Q: The target is an SMI1/KNR4 family protein from Paenibacillus: MLNISEIRQLFKLNGLSFTHGLTNEEFKQIEKTYDLRFPPDLREMLSHMLPIGHGFPIWRDLSQRGIASMRQYLNMPLEGILFDVQYNQFWYPAWGERPEDNKAALEMARQQYAKVPPLVPLYNHRYMPTEPYEVGNPVLSVYQTDVIVYGANLEDYLQIEFNRKPYEDMDFASVKPIEFWLDLDRTI

The starting design is a 65-residue minibinder: MPLSPETKETIREAFARFPDEIAALGLTEEEVLSALEEAEARGVPFPDPSTIWHALRYAARRARR

A model of the two together, with the target as the first chain:
């Protein structure tokens, strides 16, 4: 169970802003709009407080402009992978033999990406995988094909990101081995 | 090519937050500076300390090739 009052205090101490949490109706609309499912612990946090300001996803804005902005944000990990396929010889071993033609390699990478655990953005380029559908998934910093575990779970991440706890004190042993994403942390 | 003041501040923050992790990459001071100057010249943004760490991880991997 998350301690929401501690998270709110952590935000206030770091000069971060939040507003009232997302309602059940807002969650239904957001998840339908973006074809996503919030991890249960992230959903719990967002139901009590919605972070706002630079770097935070603008979940509540379902205007045409807001949706376009959020779709771009959600697509950034794929775009980063495709950049490395095209310009940095990236190829994930489980995808099999890389096509010689770069256009074919990009198309195959798109098809394979549809099968990896989806990501939901939290802050800047920090994301949380949505599979498995349970509490305690790691929070990852995802930049092209470079992946850094930034928290073993949501509460651990928040403490590390906002300077309550040094990075070296992460509970590394409890990090779930999320398919694809955690392989990128170890492969590059 | 000199780094912007904003990038220099983000570098300081990255080294303060991830000192052991950055040191473990095995880059010399000259290699760190060169990698970050090159990335900034290409237009890579550094909005927070993690972007510095990512850039240096890429530099370290290139150095091993």
């Amino acid at each position: 169970m998350l301690n929401i009052s501690e998270i709110r205090q952590l935000f206030k101490l770091n000069g971060l802003s939040f507003t009232h949490g997302l309602t059940n109706e807002e969650f239904k609309q957001i998840e339908k709009t973006y074809d996503l499912r919030f991890p249960p612990d992230l959903r719990e946090m967002l139901s009590h407080m919605l972070p706002i300001g630079h770097g935070f996803p603008i979940w509540r804005d379902l205007s045409q402009r807001g949706i376009a902005s959020m779709r771009q944000y959600l697509n950034m990990p794929l775009e980063g992978i495709l950049f490395d396929v095209q310009y940095n010889q990236f190829w994930y071993p489980a995808w099999g033999e890389r096509p010689e033609d770069n256009k074919a390699a990009l198309e195959m990478a798109r098809q394979q990406y549809a099968k990896v655990p989806p990501l939901v953005p939290l802050y800047n380029h920090r994301y949380m995988p949505t599979e498995p559908y349970e509490v305690g998934n790691p929070v990852l910093s995802v930049y092209q094909t470079d992946v850094i575990v930034y928290g073993a779970n949501l509460e651990d991440y928040l403490q590390i990101e906002f300077n309550r706890k040094p990075y070296e004190d992460m509970d590394f042993a409890s990090v779930k081995p999320i398919e694809f994403w955690l392989d990128l942390d170890r492969t590059i | 090519m000199p780094l912007s003041p904003e990038t220099k501040e983000t570098i300081r923050e990255a080294f303060a937050r991830f000192p052991d992790e950055i040191a473990a990459l095995g880059l010399t001071e000259e290699e760190v500076l060169s990698a970050l100057e090159e990335a900034e010249a290409r237009g890579v943004p550094f909005p927070d300390p993690s972007t510095i760490w990512h850039a240096l991880r890429y530099a370290a991997r290139r150095a091993r090739r």

How does it sit?

A: Mainly through helix 4, where H54, R57, Y58 and R61 surround target D146, and W53 rests against target I148 and Y167. The binder's D48 pairs with target R126, while its R17, F18 and E21 reach the region around target N163 and Y167. These structures, and all gains, losses and ties, are computational estimates rather than measurements.

Q: Call the best design so far the template. Is complex formation favoured or disfavoured by H54Y/Y58N/R61V?

A: Strongly disfavoured, by prediction. In the template, H54 hydrogen-bonds to target S141 and D146, Y58 bonds to target D84 and T145, and R61 forms a salt bridge with target D146. The mutant cannot be placed reliably, perhaps because this polar network is disrupted.

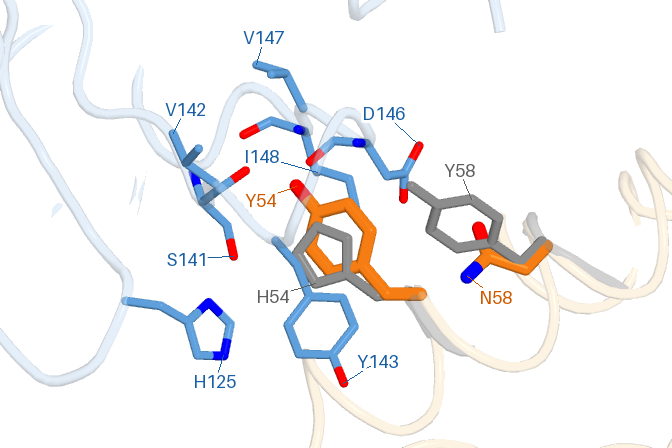
H54Y/Y58N overlaid on the template's pose near target S141 and D146, with old side chains gray, new ones orange and target residues blue. In every panel, a dashed line is a polar contact in that particular model; some don't hold up in repeat predictions, and the text doesn't count them.

Q: Comment on whether R17K/E21Q/Y58R favours or disfavours binding.

A: It is predicted to favour binding, and becomes the template. R58 replaces tyrosine's hydrogen bond to target D84 with a salt bridge and bonds to target Q144. K17 keeps arginine's partners and adds the backbone of target I160, while Q21 still lies against target Y167. Extra positive charge plausibly suits this acidic surface, though no single substitution can be credited.

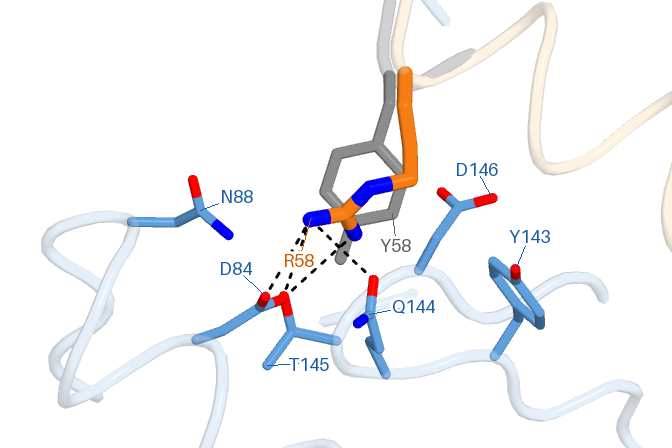
Y58R beside target D84, Q144 and T145.

Q: Assess whether V44Y/W53V/R57Y is likely to gain or lose affinity.

A: It is expected to lose a great deal. The binder's V44 only grazes target Y143, but W53 covers target I148 and Y167, and R57 pairs with target D146. No dependable pose emerges; a smaller nonpolar surface and a missing charge could both contribute.

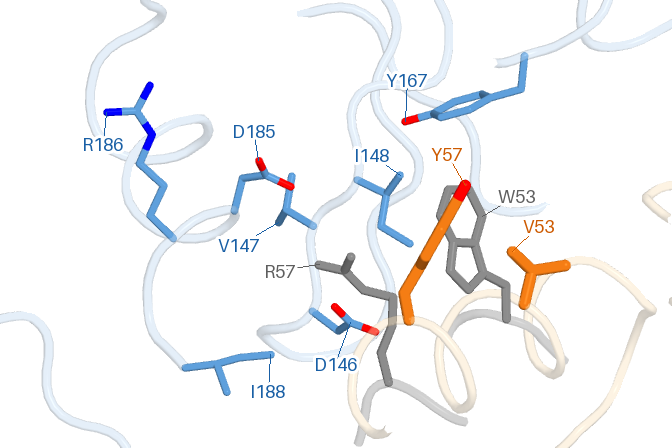
R57Y/W53V with target D146, I148 and Y167.

Q: I need a binder at least as good as the template. Does S50V/R61K/R64E clear that bar?

A: Yes, it roughly matches it in predicted binding. V50 trades serine's hydrogen bonds to target H125 and R126 for packing against R126, still touching target Y150. K61 loses the bridge to target D146 and E64 leaves target I188, while binder R57 gains a bridge to target D185. The lost contacts seem dispensable or compensated. The template stays.

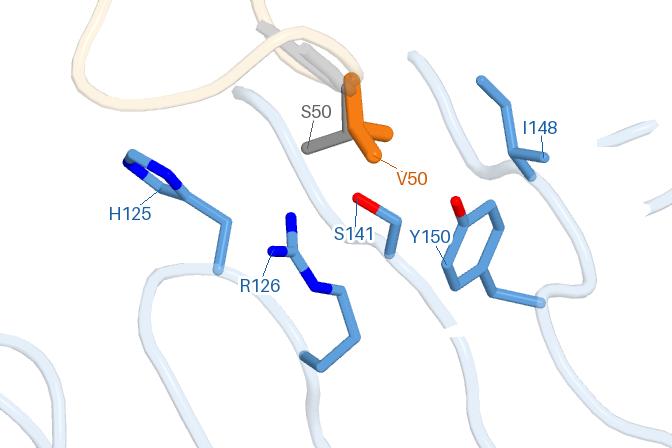
S50V among target H125, R126 and Y150.

Q: We are deciding which designs to keep. Should H54Y/R57Y/A60I bind worse than the template?

A: Yes, far worse, as modelled. The template's H54 and R57 both hold target D146, and its A60 touches target I188. Tyrosines may fit poorly around that aspartate, but without a trustworthy pose the new contacts are unknown.

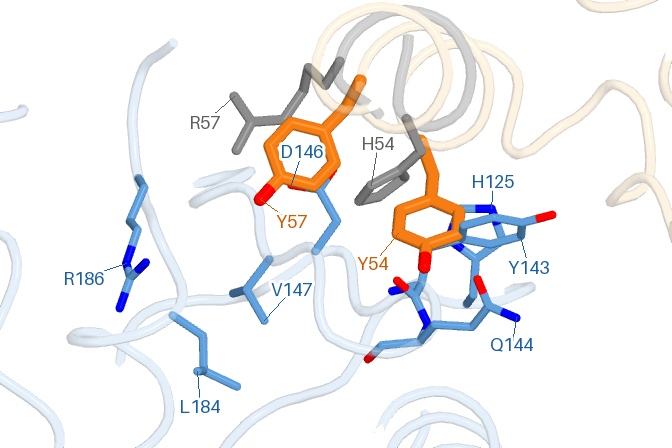
H54Y/R57Y overlaid on the template's pose near target Y143, D146 and V147.

Q: Is complex formation favoured or disfavoured by S50Y/R57V/R58T?

A: Heavily disfavoured in the prediction. The substitutions remove the arginines that pair with target D146 and D84, and put a large ring where serine meets target H125 and R126. No clear binding mode appears, so lost charge pairing is only a plausible cause.

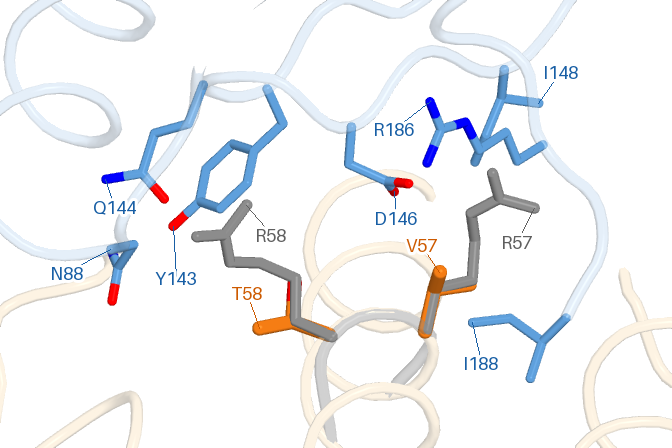
R57V/R58T overlaid on the template's pose near target Q144, D146 and I148.

Q: Does H54Q/R58K/R64Q favour or disfavour binding?

A: It sharply disfavours computed binding. Yet Q54 still hydrogen-bonds to target S141 and D146, and K58 retains the bridge to target D84. Packing on target Q144, V147 and I188 thins, and binder T51 loses its bond to target H125. These modest changes do not explain so large a drop.

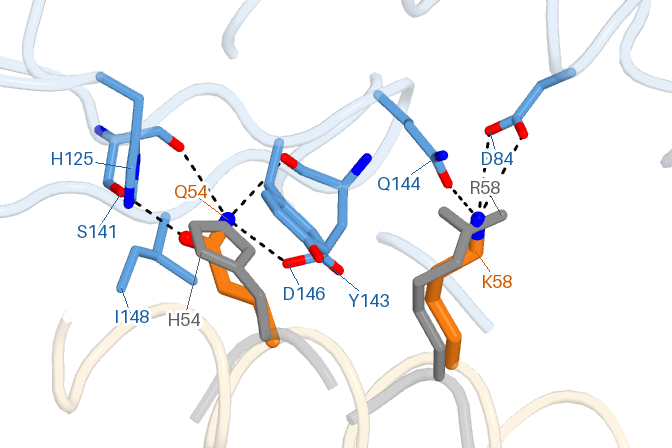
H54Q/R58K with target D84, S141 and D146.

Q: Is K17R/V44F/H54Y likely to gain or lose affinity?

A: The predicted loss is large, and the mutant has no reliable placement. R17 restores a residue that docks in the starting design, and F44 replaces a marginal contact. Suspicion therefore falls on Y54, possibly too bulky for histidine's place between target S141 and D146, although its effect is not isolated.

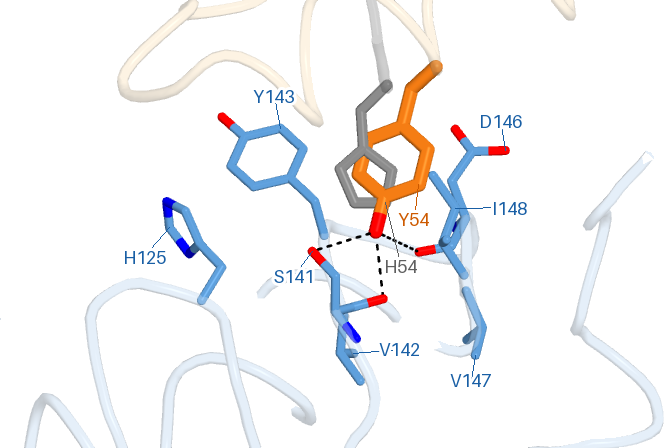
H54Y beside target S141, Y143 and D146.

Q: Is K17Q/W53Y/H54Y at least as good as the template?

A: No, it is predicted to fall far short. The template's K17 bonds to target I160, E161 and N163, while its W53 and H54 both lean on target I148. Changing these together may loosen both patches, but the mutant's position is too uncertain to tell.

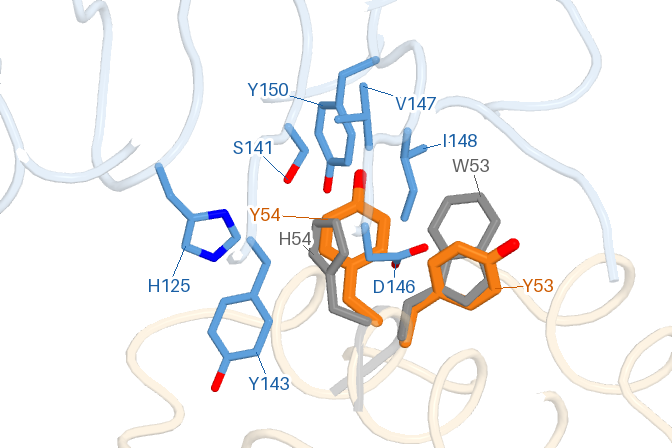
H54Y/W53Y overlaid on the template's pose near target S141, D146 and I148.

Q: Should F18W/S50A/R64I bind worse than the template?

A: Yes, worse by the computed estimate. W18 keeps phenylalanine's packing on target Y150 and Y167, but A50 cannot make serine's bonds to target H125 and R126, and I64 only brushes target I188. Binder K17 and T51 also lose hydrogen bonds, which new salt bridges to target E161 and D185 apparently fail to offset. Since the V50 mutant holds level, losing the hydroxyl seems an insufficient explanation.

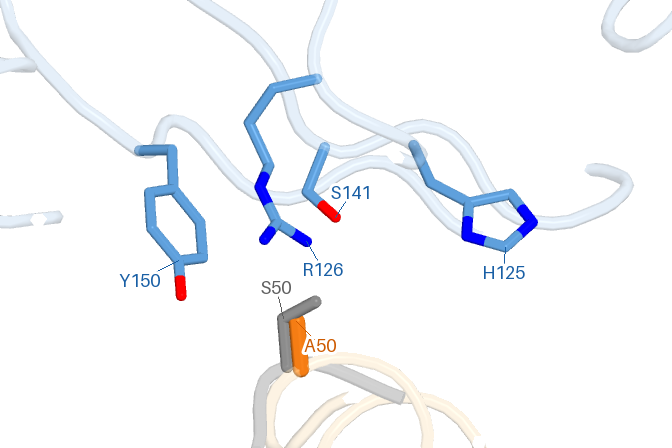
S50A among target H125, R126 and Y150.

Q: Is complex formation favoured or disfavoured by W53Y/H54N/R61I?

A: Greatly disfavoured, as modelled, with no convincing pose. Y53 offers less surface than tryptophan to target I148 and Y167, N54 may not reach both target S141 and D146, and I61 cannot form arginine's salt bridge. Their contributions cannot be separated.

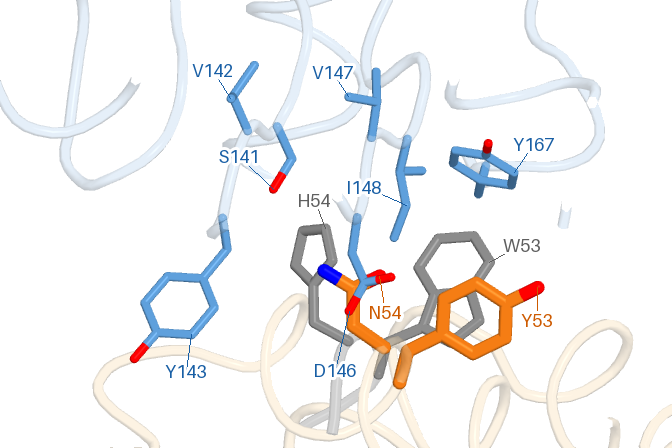
H54N/W53Y with target S141, D146 and Y167.

Q: Comment on whether Q21Y/S50L/R58T favours or disfavours binding.

A: It is predicted to do neither, so the template stays. T58 gives up the bridge to target D84, and binder K17 loses its bonds to the target backbone. However, L50 replaces serine's hydrogen bonds with broader packing across target H125, R126, S141 and Y150, and binder D20 no longer sits near the like-charged target E168. Y21 still contacts target Y167. Gains and losses may cancel.

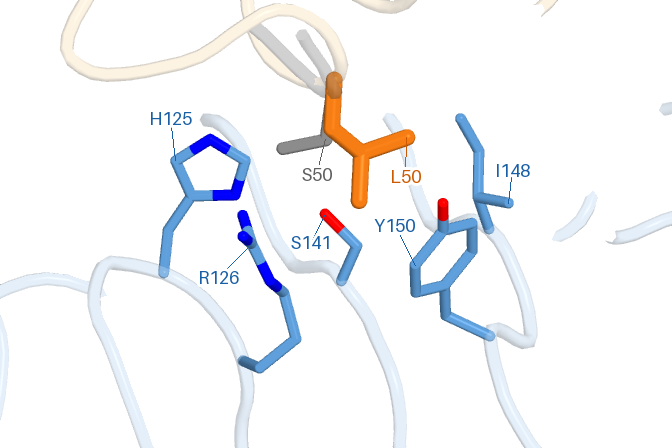
S50L among target H125, R126, S141 and Y150.

Q: Assess whether D48N/R57W/A60E is likely to gain or lose affinity.

A: Expect a large loss. N48 and W57 lack the charges that pair with target R126 and D146, and E60 puts an acid where alanine meets target I188. Poorer charge matching is a reasonable inference, though there is no credible pose to inspect.

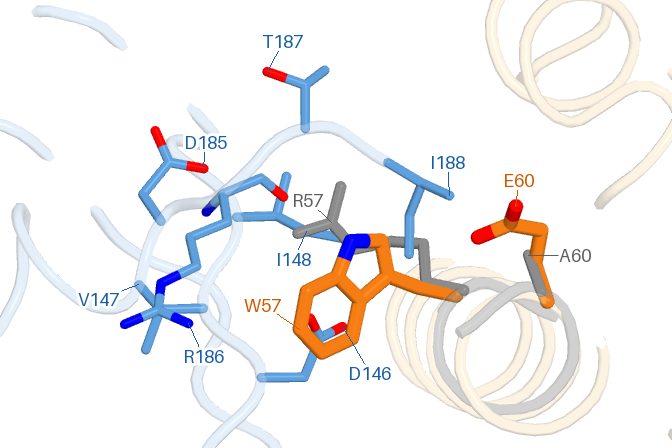
R57W/A60E overlaid on the template's pose near target D146, D185 and I188.

Q: Does K17G/Q21I/W53L at least match the template?

A: No, its predicted binding falls far short. G17 has no side chain to reach target E161 and N163, while I21 and L53 alter the packing around target Y167. Glycine may also weaken helix 1. The docking is too uncertain to distinguish these explanations.

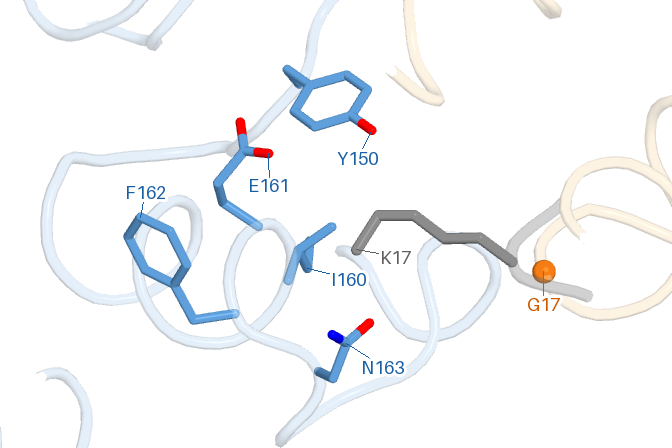
K17G near target I160, E161 and N163.

Q: Should M1G/T51M/A55V bind worse than the template?

A: No, it is predicted to bind better, and becomes the template. M51 exchanges threonine's hydrogen bond to target H125 for packing against that ring, while still touching target Y143. Binder H54 shifts some packing from target V147 to V142. A flexible, nonpolar methionine plausibly suits the two rings, but G1 and V55, despite lacking persistent target contacts, could contribute indirectly.

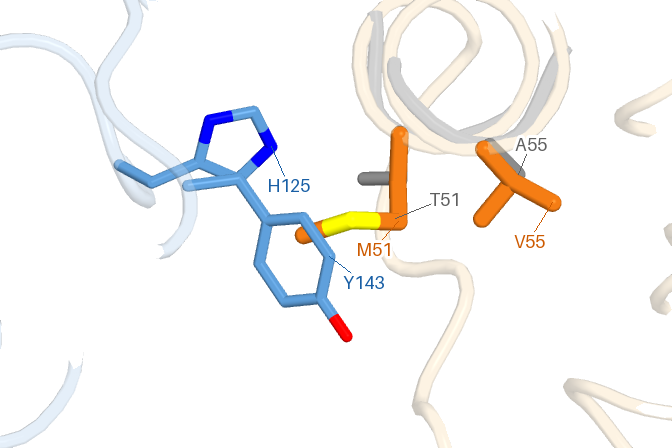
T51M/A55V with target H125 and Y143.

Q: Which design is best overall?

A: The predictions favour this one, carrying M1G/R17K/E21Q/T51M/A55V/Y58R, with a confidently modelled interface: GPLSPETKETIREAFAKFPDQIAALGLTEEEVLSALEEAEARGVPFPDPSMIWHVLRRAARRARR

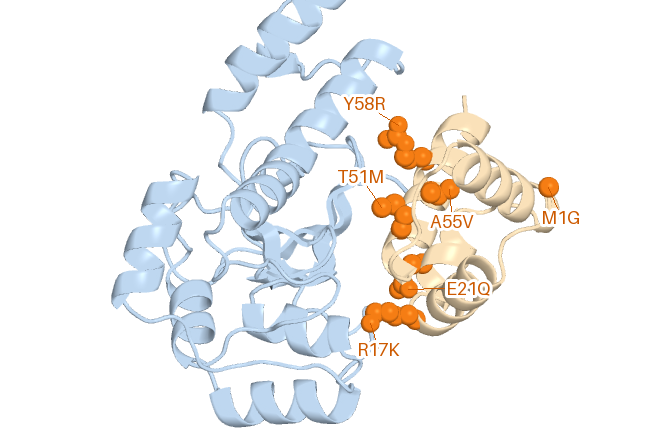
The final complex, with the target pale blue, the binder pale orange and side chains that differ from the start as orange spheres.

Q: What does this target want from a binder?

A: The predictions favour a helix presenting H54 to target S141 and D146, R57 to that same aspartate, and the broad ring of W53 to target I148 and Y167. Every mutant that replaces any of these fares far worse, though always alongside other substitutions.

Around that core, the favoured design offers K17 to the target backbone at I160 and E161, D48 to target R126, M51 to target H125 and Y143, and R58 to target D84, with F18 and Q21 against target Y167. Binder positions 21, 58, 61 and 64 appear more forgiving, and position 50 accepts serine's hydrogen bonding or the packing of valine or leucine. The predictions argue against exchanging the central histidine, even for another polar residue, shrinking the tryptophan, or removing the positive charge at binder position 57.